# Side-chain swaps in a minibinder against FliW

The target is the flagellar assembly factor FliW from Nitrospinota. Its site is a patch of strands and neighbouring loops, where aromatic and aliphatic side chains lie among polar and charged ones.

Target sequence: MQFETVRFGLIEFDEEDVLEFPVGIYGFEREQRFVLVPFDPNIDCPLQWLQSLTTPGLAFVVTDPYAFMPDYRWSLSLEEERQVDKDGADEISVLIIVTVPDAYTDMTGNFLAPLVINPRTRLARQVVLTTVEYDTRHYLLPDEVRAGAKIAAE

Starting minibinder, 90 residues: RSVKEVELDFLQSLIDELEKVDDPDGKKVLRKVKPVYFNIYNTFGQESDQQIKDEMIDILEILIGDFEAVGGPVAKVAQMAKGRLAILKQ

A model of the two together, with the target as the first chain:
Amino acid sequence: MQFETVRFGLIEFDEEDVLEFPVGIYGFEREQRFVLVPFDPNIDCPLQWLQSLTTPGLAFVVTDPYAFMPDYRWSLSLEEERQVDKDGADEISVLIIVTVPDAYTDMTGNFLAPLVINPRTRLARQVVLTTVEYDTRHYLLPDEVRAGAKIAAE
Amino acid sequence: RSVKEVELDFLQSLIDELEKVDDPDGKKVLRKVKPVYFNIYNTFGQESDQQIKDEMIDILEILIGDFEAVGGPVAKVAQMAKGRLAILKQ
């Protein structure tokens, strides 16, 4: 399958790579089909693009929250499990949307509202966690790394 | 200012008012509004003004329902959202 994008030009992907968001993403409820694209194919980087297959210019930066918070905790309600067609054997994947400012060491992630993905069904949704206290703007890099970068930029 | 910036400023005003609310159901609605703001802020796309307007109309209709279900603790926020929705539908 092929799709023309603003940022990447023509991308190629298999049907099995398509992530289906039946209810979209908060604020983007009509965006229902996405694919993951490497952030930069020439750099070993935990970031990826979540590229819309409806709107060529629409993408989000996403990452694995466990790469930055090894004790990250999340759960799904029964309704949320049904929305990704989860059965008892399914292992659900999780991604968070990232803000990447000019000073990349200040990048933040939305740990409060992760994207949950069932790899078997390719169904996904954004959920808002209710049993934990996370922020939508949690710094990804440690304070000492961020403080060192600020000193170097002066 | 762009349409995107105007709508983000409006969503920020809802967030600011919701953060003043000390009510469990008000906090649940705040947790929903923050991801909306964050997702719109973090788009790297070239959405048209009309597409942004249509998305805002859709989400404001949902959020107003949520605000009205909470009632008095977020009544000001519900009024703000209804006012913006009316402007967008003109």

The binder lays its second helix across target Tyr26, Phe28, Leu58, Phe60, Thr99 and Val128, while its third helix faces target Glu29 and Arg30. Nothing here is measured in the lab: every structure and every effect is a computed prediction. Each mutant is built on, and compared with, the best design so far, the incumbent.

## 1. Arg31 to Val

Arg31 to Val brings essentially no change in predicted affinity. On helix 2, the arginine hydrogen-bonds to the backbone of target Leu129, whereas valine rests against target Val128. The trade appears even, and arginine stays.

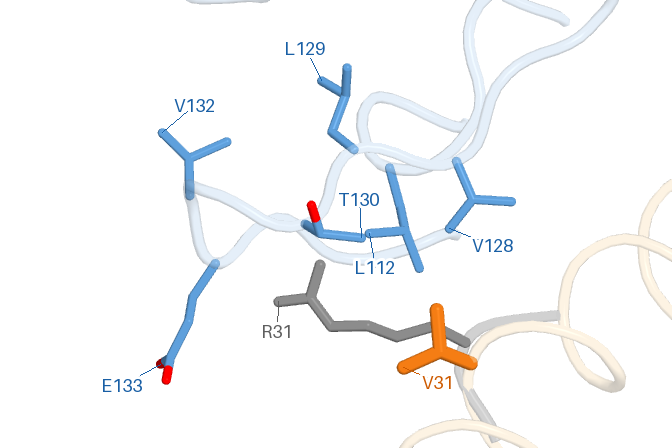
Arg31 to Val, with the old side chain gray, the new one orange, and target residues including Val128 and Leu129 blue. In every panel, a dashed line is a polar contact in that particular model; only those that persist from model to model count as bonds in the text.

## 2. Asn42 to Trp

Carrying Asn42 to Trp, the binder is expected to attach less firmly. The asparagine, on helix 2, lies against target Thr99 and hydrogen-bonds to it. The mutant cannot be placed reliably, but a bulky indole probably cannot reproduce that close polar fit.

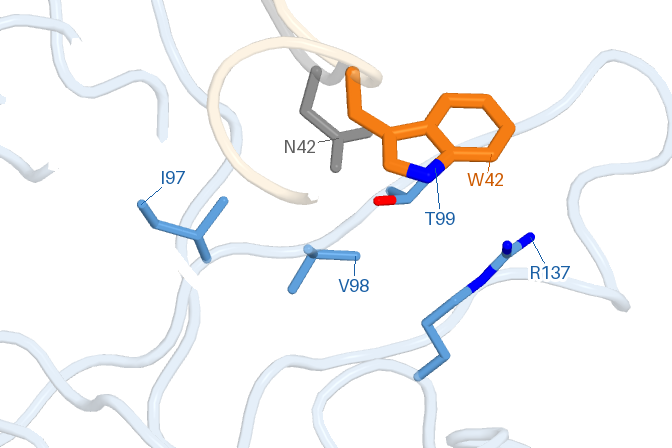
Asn42 to Trp, beside target Ile97, Val98, Thr99 and Arg137.

## 3. Ile59 to Lys

For modelled binding, Ile59 to Lys is harmful. This helix 3 isoleucine only grazes target Glu29, and the mutant's placement is uncertain. Lysine might seem a natural partner for glutamate, and the contacts do not explain the loss.

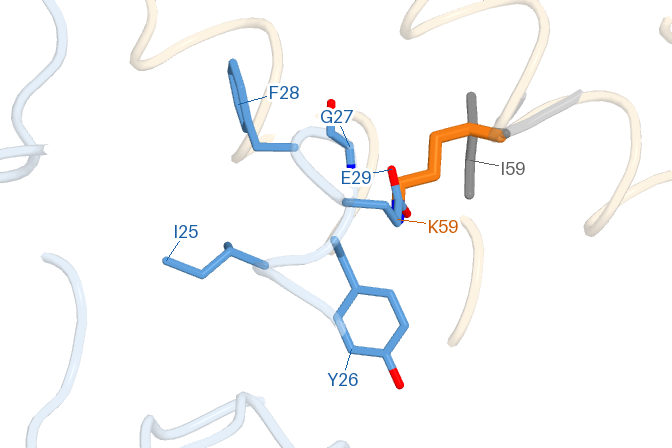
Ile59 to Lys, laid onto the earlier design's pose, with target Ile25 through Glu29.

## 4. Asn42 to Leu

With Asn42 to Leu, the design is a weaker predicted binder than the incumbent. No dependable pose emerges. Leucine is close to asparagine in size but cannot hydrogen-bond to target Thr99, so both swaps here suggest that the polar amide matters.

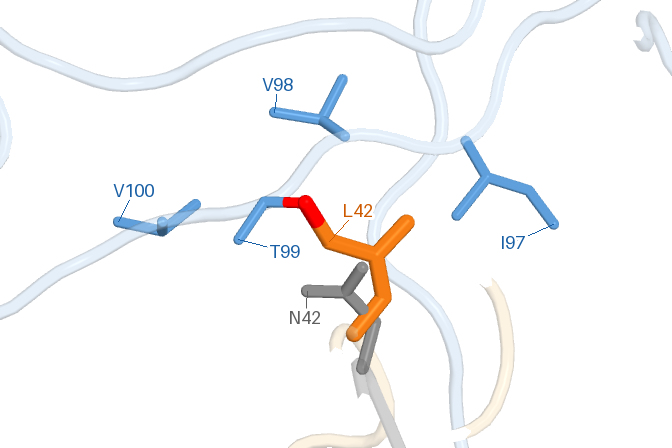
Asn42 to Leu, with target Ile97 through Val100.

## 5. Asn39 to Val

The computed affinity with Asn39 to Val trails the incumbent's. From helix 2, the asparagine nestles against target Ile25 and Phe28 and hydrogen-bonds to target Gln126 and the Tyr26 backbone. The mutant's geometry is unresolved, but valine's side chain can make neither bond, a likely cause.

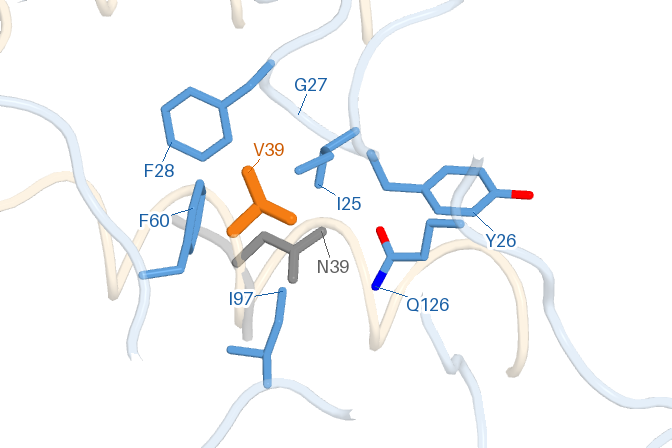
Asn39 to Val, laid onto the earlier design's pose, near target Ile25, Tyr26, Phe28 and Gln126.

## 6. Arg31 to Ala

Arg31 to Ala is predicted to make the design bind much as before. Alanine cannot keep the side-chain bond to the backbone of target Leu129, and the mutant's pose is uncertain. As with valine, that bond looks dispensable, and the starting design remains the incumbent.

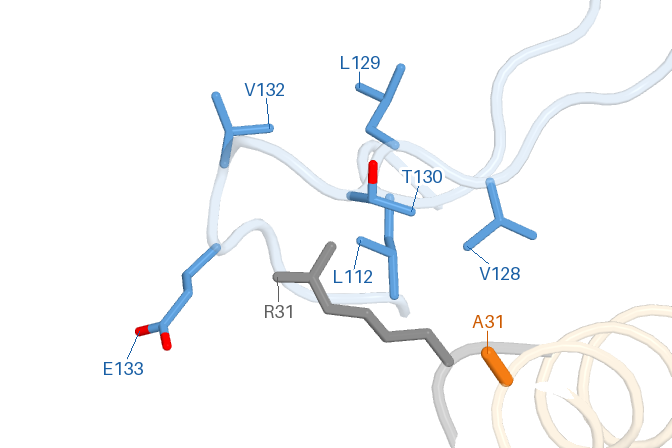
Arg31 to Ala, near target Leu112, Val128 and Leu129.

## 7. Phe38 to Gln

Phe38 to Gln gives a gain in predicted affinity and becomes the incumbent. On helix 2, the phenyl ring sits against target Ile97 and Asn110; glutamine instead hydrogen-bonds to target Thr99 and leans on target Arg137. This partly polar corner seems to suit an amide better. Elsewhere, binder Pro35 loses its contact with target Tyr26.

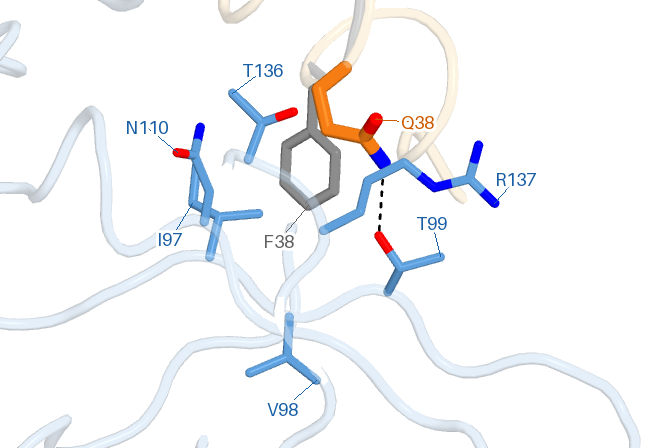
Phe38 to Gln, among target Ile97, Thr99, Asn110 and Arg137.

## 8. Ile59 to Lys

With Ile59 to Lys, now alongside Gln38, the binder is expected to hold far less firmly. In this incumbent the isoleucine fits against target Gly27 and Glu29. The mutant has no trustworthy pose, but pressing a charge into a snug nonpolar contact could be costly.

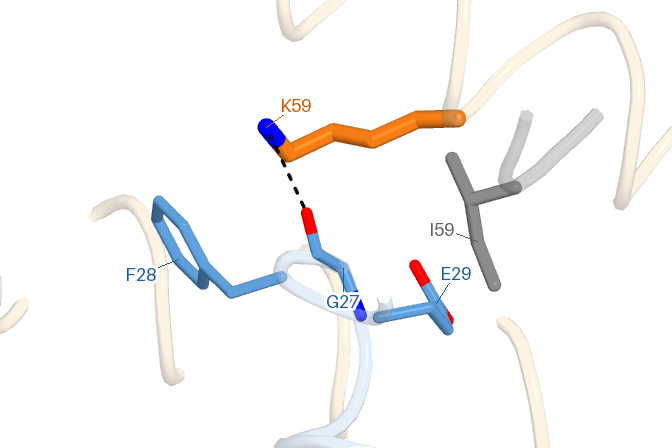
Ile59 to Lys, beside target Gly27, Phe28 and Glu29.

## 9. Asn39 to Leu

Asn39 to Leu is very damaging to predicted binding. The asparagine still bridges target Gln126 and the Tyr26 backbone, while leucine's position cannot be established. Losses with both valine and leucine suggest that hydrophobic bulk cannot replace those hydrogen bonds.

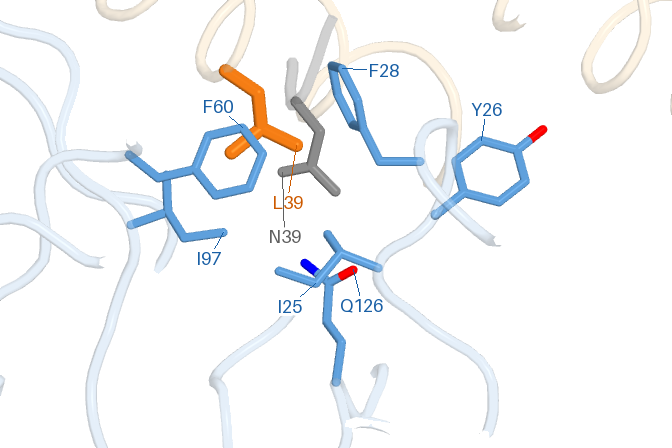
Asn39 to Leu, among target Tyr26, Phe28, Phe60 and Gln126.

## 10. Asp58 to Ala

Asp58 to Ala yields a weaker modelled binder than the incumbent. The aspartate, on helix 3, lies against target Arg30 and forms a salt bridge with it. The new arrangement is uncertain, but losing that charge pair is the simplest explanation.

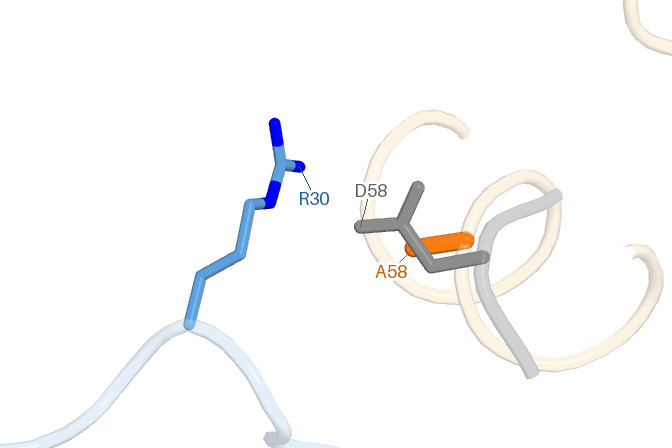
Asp58 to Ala, with target Arg30.

## 11. Pro35 to Val

The predicted affinity with Pro35 to Val far exceeds the incumbent's, and the swap is kept. Proline touches target Ala113 and Thr136; valine keeps the former and reaches target Tyr26 and Val128. Its branched side chain probably fills this hydrophobic hollow better, and restoring a backbone NH may also steady helix 2.

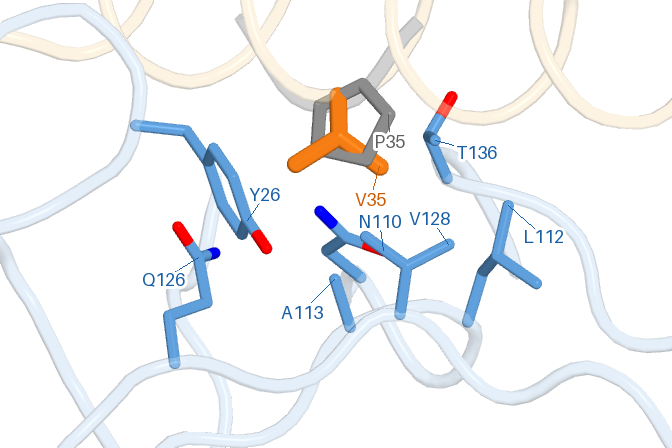
Pro35 to Val, among target Tyr26, Ala113, Val128 and Thr136.

## 12. Val35 to Ala

Val35 to Ala is predicted to make the design bind far worse. The mutant cannot be positioned with confidence, and a lone methyl is unlikely to span target Tyr26, Ala113 and Val128. Since alanine is an excellent helix former, valine's advantage seems to lie mainly in packing.

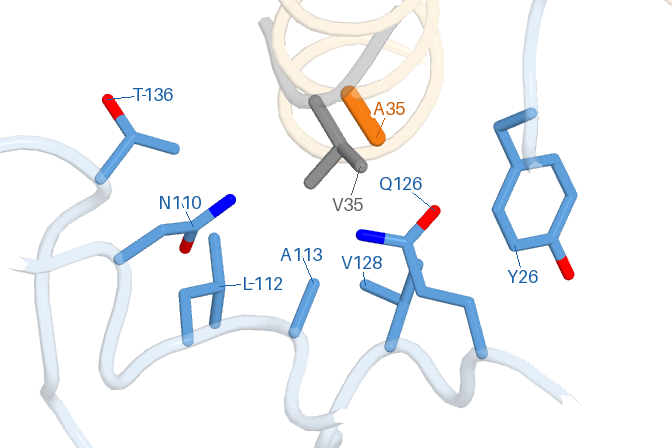
Val35 to Ala, laid onto the earlier design's pose, near target Tyr26, Ala113 and Val128.

## 13. Lys34 to Thr

Lys34 to Thr produces no appreciable change in computed affinity. Either side chain on helix 2 merely brushes target Thr136, so little seems to be at stake. Lysine stays.

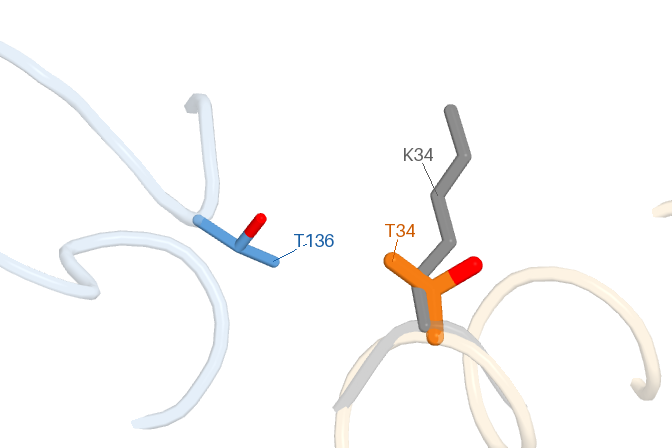
Lys34 to Thr, beside target Thr136.

## 14. Glu47 to Leu

Carrying Glu47 to Leu, the binder is expected to attach more firmly, and this mutant takes over as incumbent. In the loop after helix 2, glutamate scarcely reaches target Phe28, whereas leucine settles onto target Phe28 and Leu58. Covering these nonpolar groups apparently outweighs a lost backbone hydrogen bond between binder Phe44 and target Ala59.

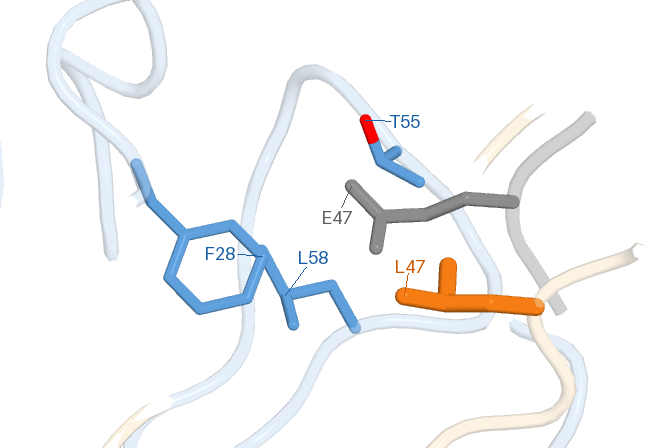
Glu47 to Leu, with target Phe28, Thr55 and Leu58.

## 15. Phe44 to Gln

For predicted binding, Phe44 to Gln is of little consequence. In the incumbent this ring, near the end of helix 2, has no consistent target partner, and glutamine only skims target Val100. The swap is not kept.

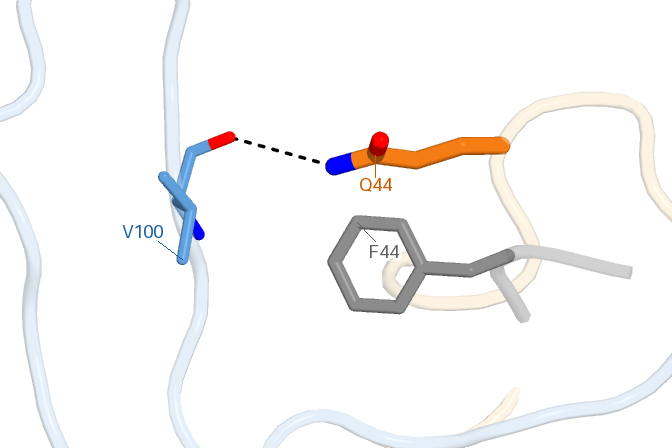
Phe44 to Gln, with the old binder laid onto the new pose, near target Val100.

## 16. Phe44 to Met

Phe44 to Met gives a binder comparable to the incumbent in modelled affinity. Neither residue holds a steady contact with the target, which fits the tolerance of glutamine here. Phenylalanine remains.

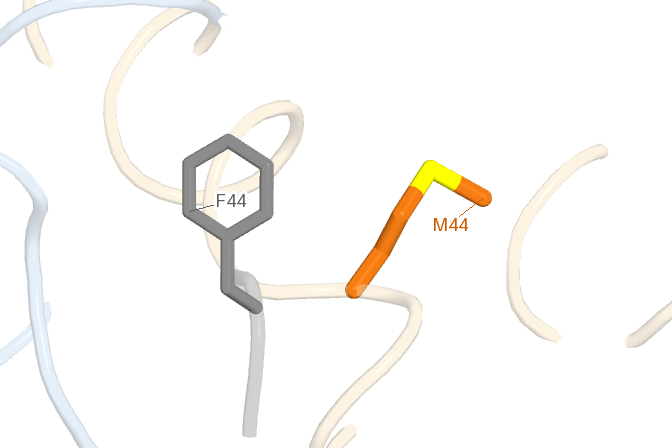
Phe44 to Met, with the old binder laid onto the new pose and no target residue close enough to draw.

## 17. Thr43 to Met

The computed affinity with Thr43 to Met roughly equals the incumbent's. From helix 2, threonine contacts target Leu58, and methionine adds target Phe28 and Phe60. The contacts do not explain why broader packing earns nothing, and threonine stays.

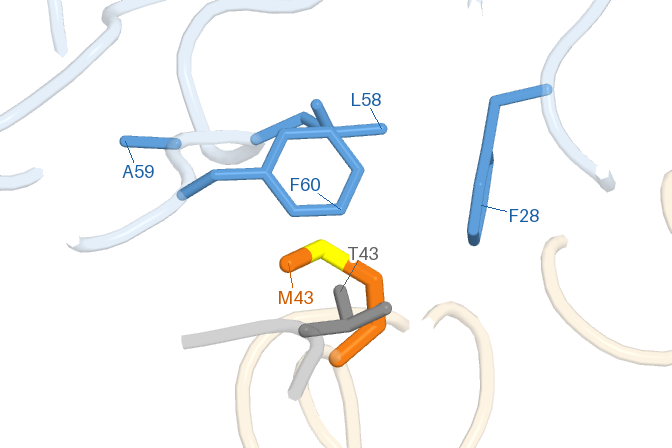
Thr43 to Met, among target Phe28, Leu58, Ala59 and Phe60.

## 18. Ile40 to Ala

Ile40 to Ala is predicted to make the design bind better, and it is kept. The helix 2 isoleucine presses on target Phe28; alanine hardly meets that ring, but binder Phe44 now packs against it. The smaller side chain may leave room for the surfaces to settle together differently.

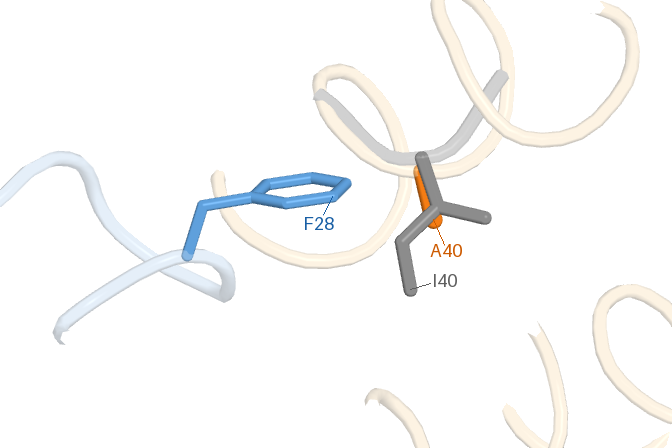
Ile40 to Ala, beside target Phe28.

## The final design and what FliW wants

The best design combines Phe38 to Gln, Pro35 to Val, Glu47 to Leu and Ile40 to Ala. Its predicted binding is far better than the start's, and its interface is modelled with confidence.

Final sequence: RSVKEVELDFLQSLIDELEKVDDPDGKKVLRKVKVVYQNAYNTFGQLSDQQIKDEMIDILEILIGDFEAVGGPVAKVAQMAKGRLAILKQ

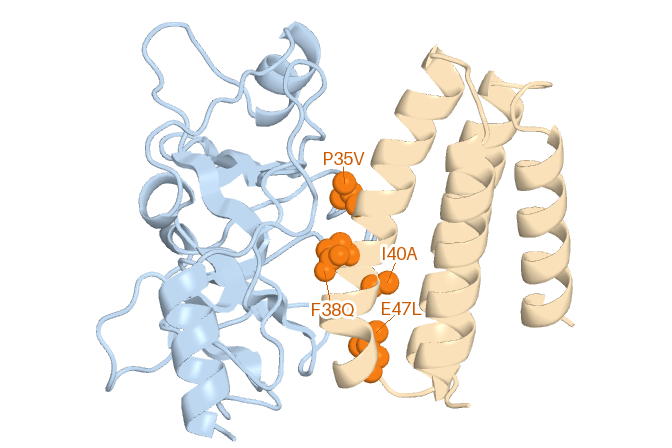
The whole final complex, with the target pale blue, the binder pale orange, and side chains that differ from the start as orange spheres.

The predictions favor a second helix that pairs a hydrophobic anchor with a cluster of amides. Binder Val35 is the anchor, fitting against target Tyr26, Leu112, Ala113 and Val128. Binder Gln38 hydrogen-bonds to target Thr99 and Arg137, binder Asn39 to target Gln126 and the Tyr26 backbone, and binder Asn42 to target Thr99. On helix 3, they favor acidic Asp58 opposite target Arg30 and nonpolar Ile59 against target Gly27.

Around target Phe28, they favor a small residue at binder position 40 and leucine at 47, although the leucine's packing is no longer evident in the final model. Binder positions 31, 34, 43 and 44 tolerate the swaps tried, with the caveat that the swaps at 44 precede its contact with target Phe28.

The binder changes to avoid, by these predictions, are hydrophobic replacements for Asn39 or Asn42, phenylalanine at 38, proline or alanine at 35, removal of the acid at 58, and lysine at 59.